Side-chain substitutions in a nanobody designed against MunI

The target was regulatory protein MunI from Candidatus Roizmanbacteria.

Target sequence: MKYKHTYGRLGKEISRIRKAKDISQDNLAVNCNIDRSYLSEIEEGKANPSLKILCNIADGLNIQISQLFINI

Starting nanobody, numbered sequentially along the chain: QVQLVETGGGLVQAGGSLRLSCVASGGTSSIFIMGWFRQAPGKERDFVAGIVISNGQTYYQDSVKGRFTISRDNAKNTVYLQMNSLKPEDTAVYYCKAIVVDEERGGGVYEVWGRGTLVTVSS

Co-folded model of the target and the binder:
């Protein structure tokens, strides 16, 4: 049994939802109080954001945080 | 470390029922979501159902809504998948998955999978 971080699929899901809601990376980053470059790294699966940052992203997307994880 | 063990798979006739169990052990207070995925022969692993551990909110793939029910028993660290009105297309290996938050070092998020349990639905 292998434990692994799921940040690649998580980042893709964040990007999918953001684009579906027509929210730019710049606007989401401002709403989450993070650098746009860091948001870009998160969406590409290159960062390991804390749950707190993920909660802020979910709030910025106006979704429940569980929606980021349920089917990835 | 969190570990997941599935039980309850088997052979059943179409129209029948099975209940799958997934028992979690190890740092189970770190589990945020548990759920079930399935993989039919030659296909990718697909989401079936999930449950948020803290509040019991549930999610279902459209194809199983009304036939499958996910539930939890937090005292036993167990989630269940009650599968009713089974069809041959439900034949798959069913995997339990957990989303775990590691609070010790900045709240990292990772996934844990069970080994799976085979469900075969005969016509």
């Amino acid at each position: 049994m292998k434990y692994k971080h799921t940040y690649g699929r998580l980042g893709k899901e964040i990007s999918r939802i953001r684009k579906a809601k027509d929210i730019s990376q710049d606007n989401l980053a401002v709403n989450c109080n993070i650098d746009r470059s860091y948001l870009s790294e998160i969406e590409e699966g290159k960062a390991n954001p804390s749950l707190k940052i993920l909660c802020n992203i979910a709030d910025g997307l106006n979704i429940q945080i569980s929606q980021l994880f349920i089917n990835i | 470390q969190v570990q997941l063990v599935e039980t309850g798979g088997g052979l059943v006739q179409a129209g029948g029922s099975l209940r799958l169990s997934c028992v979690a052990s190890g740092g189970t207070s770190s589990i945020f979501i548990m759920g079930w995925f399935r993989q039919a022969p030659g296909k990718e692993r697909d989401f079936v159902a999930g449950i948020v551990i803290s509040n019991g909110q549930t999610y279902y793939q459209d194809s199983v809504k009304g036939r499958f029910t996910i539930s939890r028993d937090n005292a036993k660290n167990t989630v269940y998948l009650q599968m009713n009105s089974l069809k041959p297309e439900d034949t798959a290996v069913y995997y339990c998955k957990a989303i775990v938050v590691d609070e010790e070092r900045g709240g990292g998020v990772y996934e844990v999978w069970g080994r799976g349990t085979l469900v075969t639905v005969s016509s």

All structures and effects on binding described here came from computation, and none was measured in an experiment.

The first mutant, G107D in the nanobody's CDR3, was predicted to be neutral. Gly107 formed a backbone-to-backbone hydrogen bond with target Leu51, and aspartate preserved it. Such a bond needs no particular side chain, which may explain why an added carboxylate mattered so little. The starting design remained the parent sequence, the best so far and the basis for the next mutant.

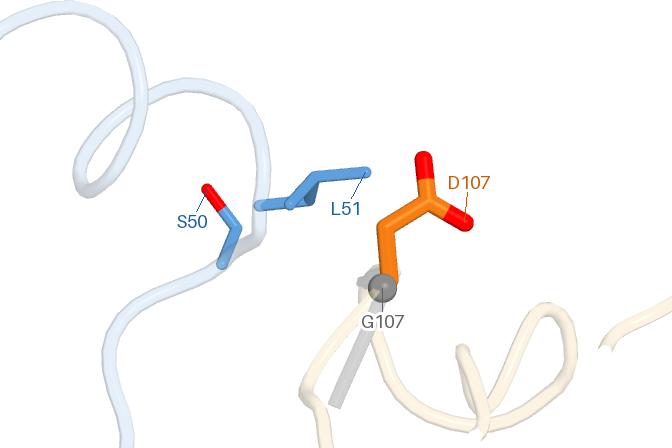
G107D near target Ser50 and Leu51, with the old side chain in gray, the new one in orange and target residues in blue. Each close-up shows one of several predicted models, with close polar atoms joined by dashes; only those that persist from model to model count as bonds in the text.

G107S, at the same position, was also predicted to be neutral. Serine gave up the backbone bond to target Leu51 and rested against target Ser50 instead. One small contact may have compensated for the other, and the parent sequence kept its glycine.

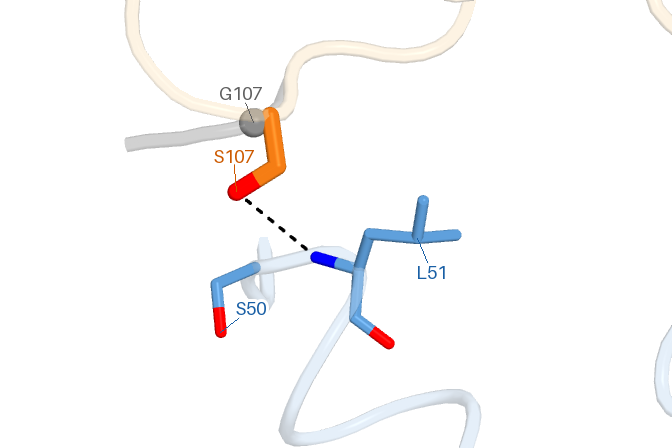
G107S beside target Ser50 and Leu51.

In CDR2, Q57R was predicted to leave binding essentially unchanged. Gln57 only grazed target Ser66, whereas the longer arginine lay against target Gln64 and hydrogen-bonded to it. A new polar contact can gain little when both partners were already well served by water, as may have happened here. Arginine was not adopted.

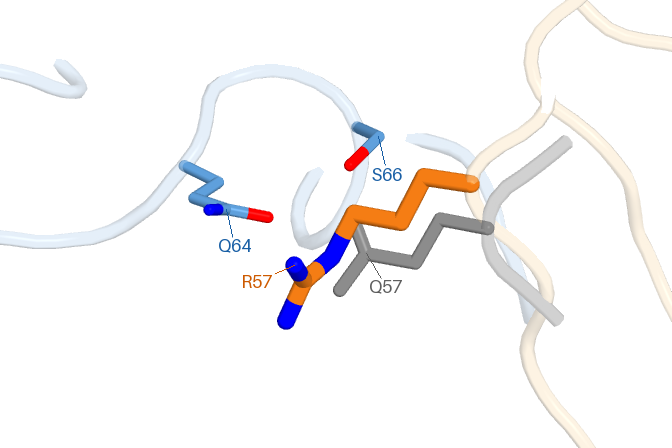
Q57R with target Gln64 and Ser66.

G108Q, in CDR3, was predicted to improve binding greatly. Glycine had made only glancing contact with target Tyr7. Glutamine settled against the target's Tyr3, Tyr7 and Asn48 and formed a hydrogen bond with Asn48. Its methylene groups and amide probably suited a site that combined aromatic surfaces with a polar partner. Elsewhere, nanobody Phe32 gained contact with target Leu51, while nanobody Phe47 lost target Asn71. This mutant became the parent sequence.

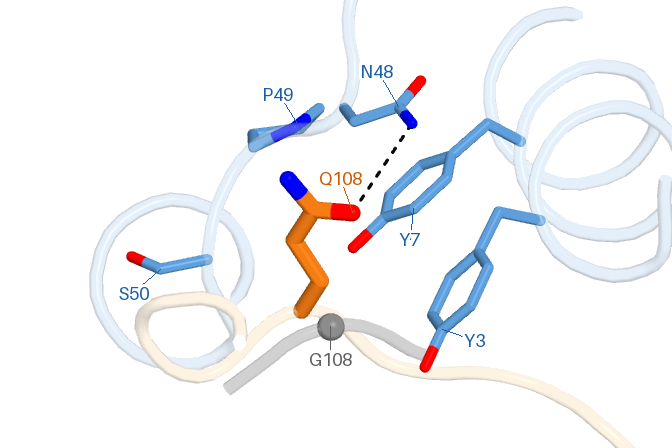
G108Q among target Tyr3, Tyr7, Asn48, Pro49 and Ser50.

The CDR3 substitution V101F was predicted to be deleterious. Phenylalanine made fuller contact than valine with Leu51, in a target helix, but nanobody Phe32 and Val109 both lost their contacts with that leucine. The large ring may have displaced neighbors that already covered it well, a cost that new CDR1 contacts with target Ser66 and Ile70 apparently did not repay. Val101 was retained.

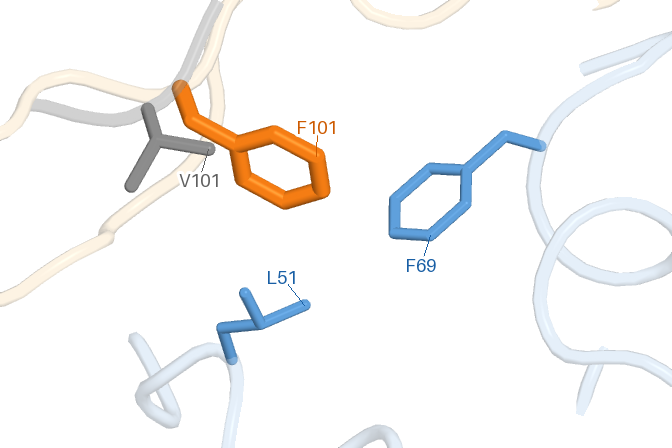
V101F near target Leu51 and Phe69.

I99L, also in CDR3, was predicted to impair binding. Both isomers lay against Phe69 in a target helix, so the contacts did not explain the difference. Isoleucine branches closer to the backbone than leucine, and that shape may have fitted better. The parent sequence kept Ile99.

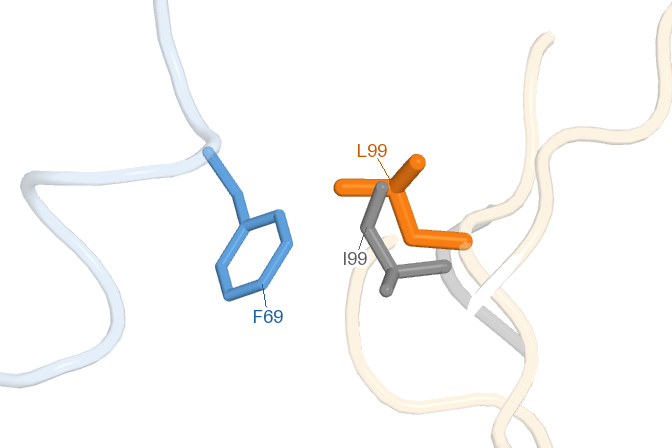
I99L next to target Phe69.

For R105Y in CDR3, the predicted effect was deleterious. Arg105 had rested against Tyr3, in a loop near the target's N-terminus, while tyrosine found no stable partner. Nanobody Gln108 also lost its hydrogen bond to target Asn48, although framework residues Phe37 and Phe47 picked up target Asn71. Position 105 may therefore have helped to hold the surrounding loop in place. The substitution was discarded.

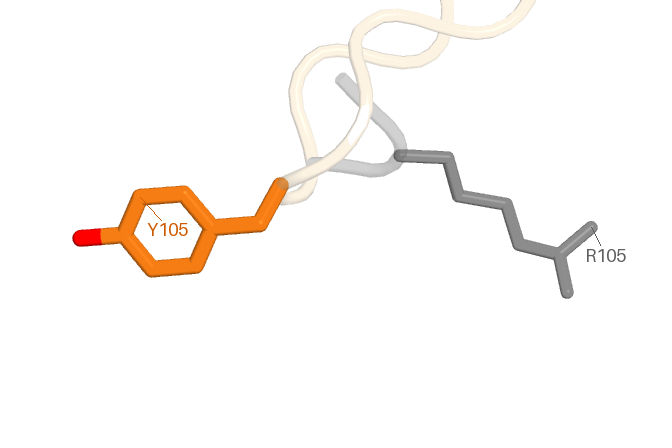
R105Y, with the old nanobody overlaid on the new pose and no target residue near enough to be drawn.

K97D, at the base of CDR3, was predicted to be strongly deleterious. Lys97 had donated a hydrogen bond to the backbone of target Phe69, and with aspartate the complex could no longer be modelled reliably. A lysine ammonium group suits a backbone carbonyl, whereas a short carboxylate cannot donate to it. That mismatch was a plausible cause, though the uncertain structure could not confirm it. Lys97 stayed.

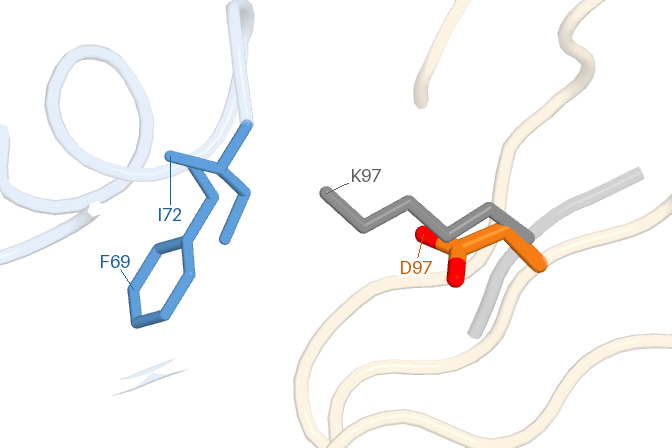
K97D with target Phe69 and Ile72.

Binding was predicted to be impaired by Y110S in CDR3. The tyrosine ring had lain against target Lys2 and Tyr3, while serine merely brushed target Thr6. Nanobody Asp102 and Arg105 lost their hold on Tyr3 as well, although Val101 gained contact with target Leu51. In this sequence context, the ring seemed to help organize CDR3 around the target's N-terminus, and it was kept.

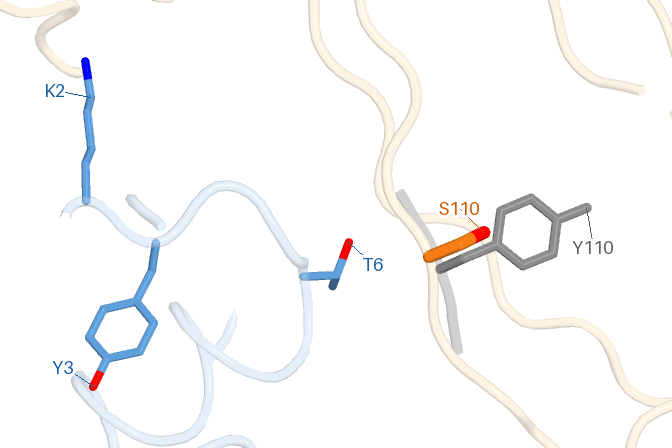
Y110S near target Lys2, Tyr3 and Thr6.

G106D was predicted to be neutral. Glycine and aspartate at this CDR3 position each made only marginal contact with target Ser50. The carboxylate probably remained in solvent, where it neither helped nor interfered, and the parent sequence was unchanged.

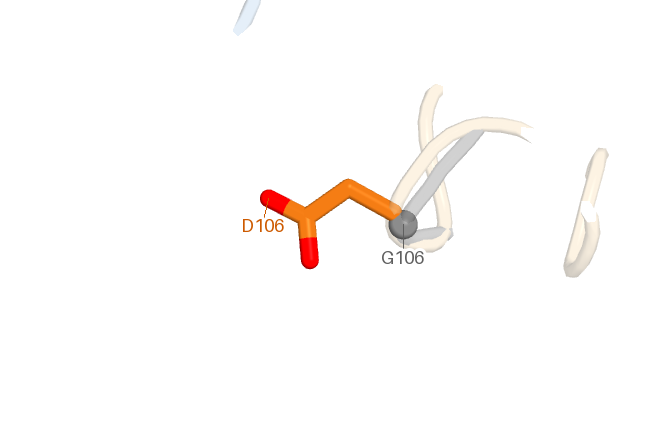
G106D, with no target residue near enough to be drawn.

Q108R was predicted to impair binding. Arginine still reached target Tyr3 and Asn48, but it lacked glutamine's contact with target Tyr7 and its hydrogen bond to Asn48. The site thus appeared to depend on the length and hydrogen-bonding geometry of the amide side chain, which a longer, charged one did not reproduce. Gln108 remained.

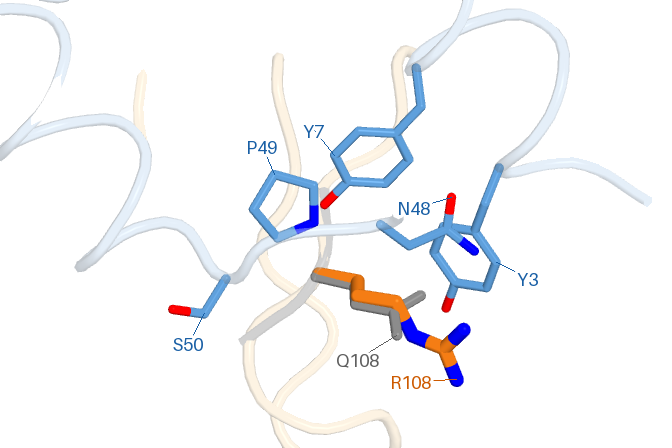
Q108R among target Tyr3, Tyr7, Asn48, Pro49 and Ser50.

The CDR3 double mutant R105E/V109L was predicted to be deleterious. Glutamate maintained arginine's contact with target Tyr3. Leu109 preserved the backbone hydrogen bond to target Tyr7 and the contacts with Leu51 and Phe69, but traded side-chain contact with Tyr7 for Leu54. Farther away, nanobody Tyr59 lost its hydrogen bond to target Ser66 while Gln57 gained one, and nanobody Ile33 and Phe47 lost contacts along the same helix. The larger leucine may have shifted the nanobody, but the two effects could not be separated. Neither substitution was carried forward from this mutant.

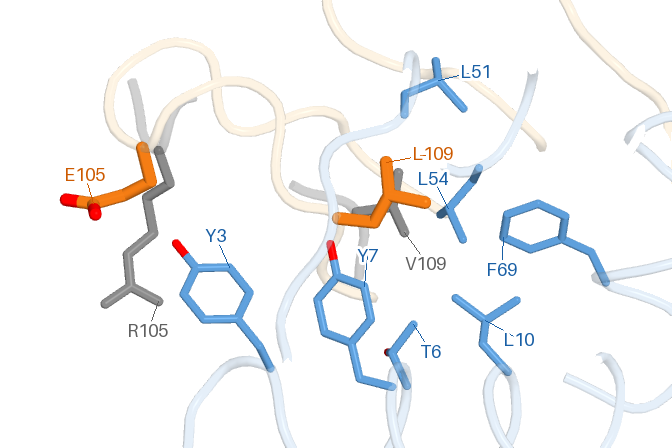
V109L and R105E with target Tyr3, Thr6, Tyr7, Leu10, Leu51, Leu54 and Phe69.

Combining G107L with Q108T was predicted to impair binding. Leu107 retained the backbone bond to target Leu51. Thr108 touched target Tyr7 and Asn48, but no longer reached Tyr3 or hydrogen-bonded to Asn48, and nanobody Phe32 and Val109 lost contact with Leu51. Threonine may have been too short, although the added bulk at 107 could also have contributed. The parent sequence stood.

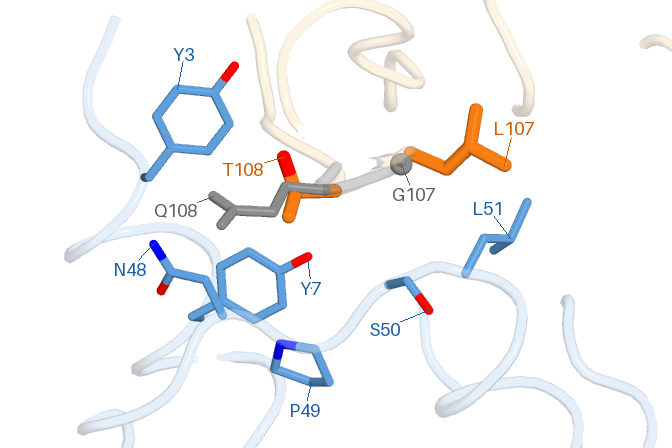
Q108T and G107L near target Tyr3, Tyr7, Asn48, Pro49, Ser50 and Leu51.

Together, D102M and Y110D in CDR3 were predicted to be neutral. Methionine had no lasting contact where Asp102 had hydrogen-bonded to target Tyr3, and Asp110 only skimmed target Thr6 where tyrosine had met Lys2 and Tyr3. Nanobody Arg105 and Gln108 also left Tyr3, while Glu111 gained contact with Thr6 and the framework with target Asn71. The contacts did not readily explain why this pair was tolerated when Y110S was not, but a ring at 110 was evidently not always required. The pair was not adopted.

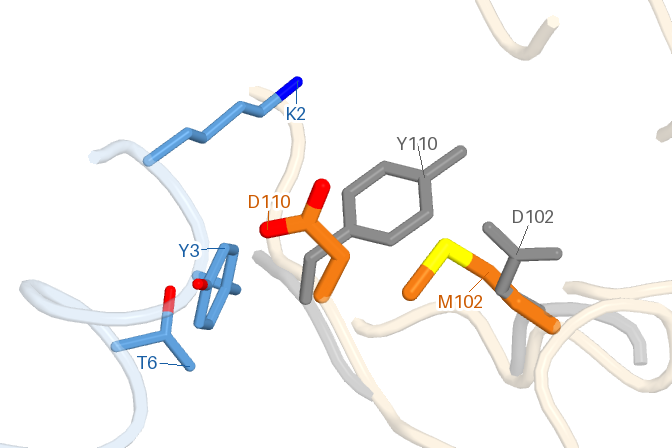
Y110D and D102M near target Lys2, Tyr3 and Thr6.

R105G was predicted to be deleterious. Removing the side chain removed its contact with target Tyr3, and nanobody Gln108 again lost its hydrogen bond to target Asn48. Tyrosine at 105 had produced the same losses, suggesting that a side chain able to lie along Tyr3 steadied this part of CDR3. The parent sequence was left as it was.

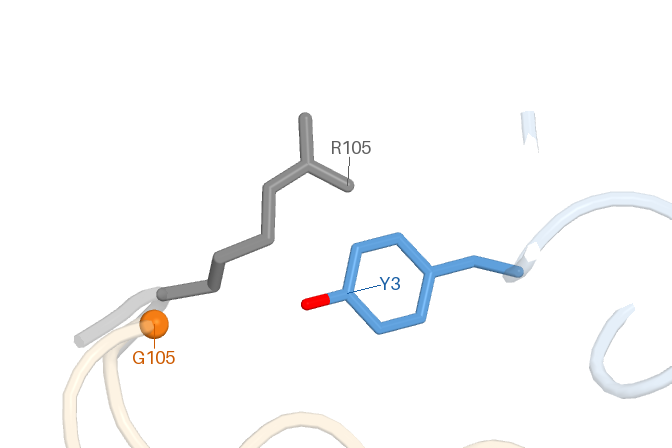
R105G beside target Tyr3.

E111L, toward the end of CDR3, was predicted to be strongly beneficial. Glu111 had formed a salt bridge with target Arg9 and a backbone hydrogen bond with target Thr6. Leucine gave up the salt bridge, kept the backbone bond and nestled against Thr6 and the target's C-terminal Ile72. Covering these nonpolar surfaces was probably worth more than the ion pair, since charged groups pay a price for shedding water. This mutant became the parent sequence.

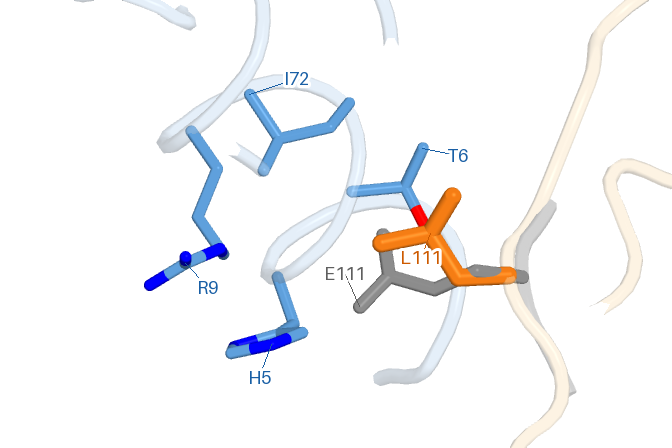
E111L with target His5, Thr6, Arg9 and Ile72.

The double mutant Q57L/R105E was predicted to improve binding. Gln57 had scarcely reached target Gln64, and leucine had no persistent target contact. Glu105 exchanged arginine's contact with target Tyr3 for contact and a salt bridge with target Lys2, which also paired with nanobody Asp102. These gains came with the loss of contacts between nanobody Val109 and target Tyr7 and between nanobody Tyr110 and Lys2, along with Leu111's backbone bond to target Thr6. Charge complementarity with Lys2 was a plausible explanation, but R105E was never tested alone and had been part of a deleterious pair with V109L. Both substitutions entered the parent sequence.

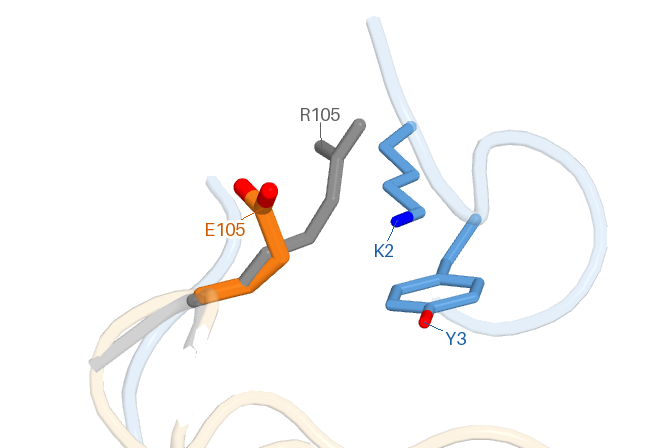
R105E near target Lys2 and Tyr3.

Y59F in CDR2, combined with K97E, was predicted to impair binding severely. Phenylalanine preserved tyrosine's contacts with target Ser66 and Ile70. Glu97 made no stable contact where lysine had hydrogen-bonded to the backbone of target Phe69 and Ile72, and nanobody Glu105 lost its salt bridge to target Lys2. The resemblance to K97D pointed toward the charge reversal, although losing the tyrosine hydroxyl may also have mattered. Neither substitution was kept.

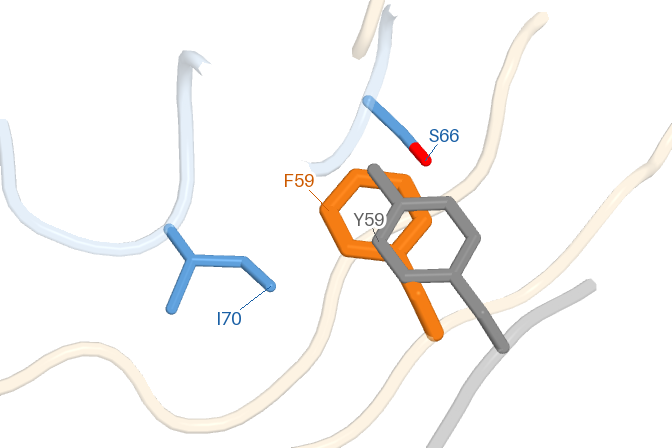
Y59F beside target Ser66 and Ile70.

The best design overall carried Q57L, R105E, G108Q and E111L. It was predicted to bind far better than the starting nanobody, and its interface was modelled with confidence.

Final sequence: QVQLVETGGGLVQAGGSLRLSCVASGGTSSIFIMGWFRQAPGKERDFVAGIVISNGLTYYQDSVKGRFTISRDNAKNTVYLQMNSLKPEDTAVYYCKAIVVDEEEGGQVYLVWGRGTLVTVSS

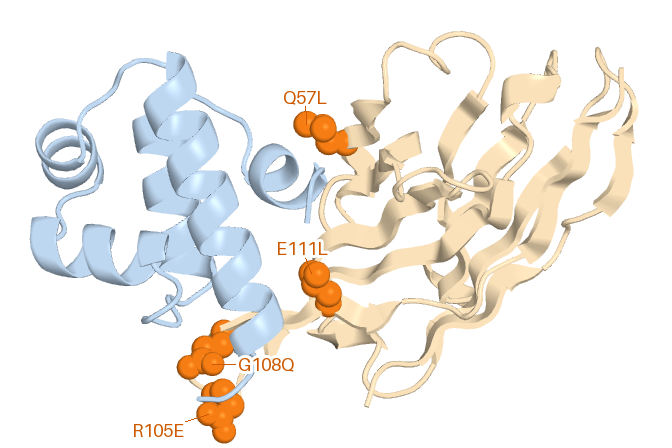
The final complex, with the target in pale blue, the nanobody in pale orange and side chains that differ from the start as orange spheres.

Against this target, the predictions favored an interface carried largely by CDR3. The clearest gains came from glutamine at nanobody position 108, fitted against target Tyr3 and Tyr7 and hydrogen-bonded to Asn48, and from leucine at 111, covering target Thr6 and Ile72. Lysine at 97 appeared important as a donor to the backbone of target Phe69 and Ile72. At 105, the better designs had a flexible, charged side chain engaging the target's N-terminus, ending with a glutamate that joined Asp102 around target Lys2.

The final model also placed nanobody Ile99 against target Phe69, Val109 and Phe32 against Leu51, and Tyr110 against Tyr3. Nanobody Ile33, Phe37, Phe47 and Tyr59 covered the helical surface at target Ser66 and Ile70, with only Tyr59 among these ever varied. Positions 57, 106 and 107 tolerated the single substitutions tried, without a predicted gain.

The predictions argued most strongly against an acidic residue at 97. They also disfavored leucine at 99, phenylalanine at 101, tyrosine or glycine at 105, arginine at 108 and serine at 110, with less certain evidence from double mutants against threonine at 108 and leucine at 109. Overall, they favored side chains that covered unused target surface without dislodging their neighbors.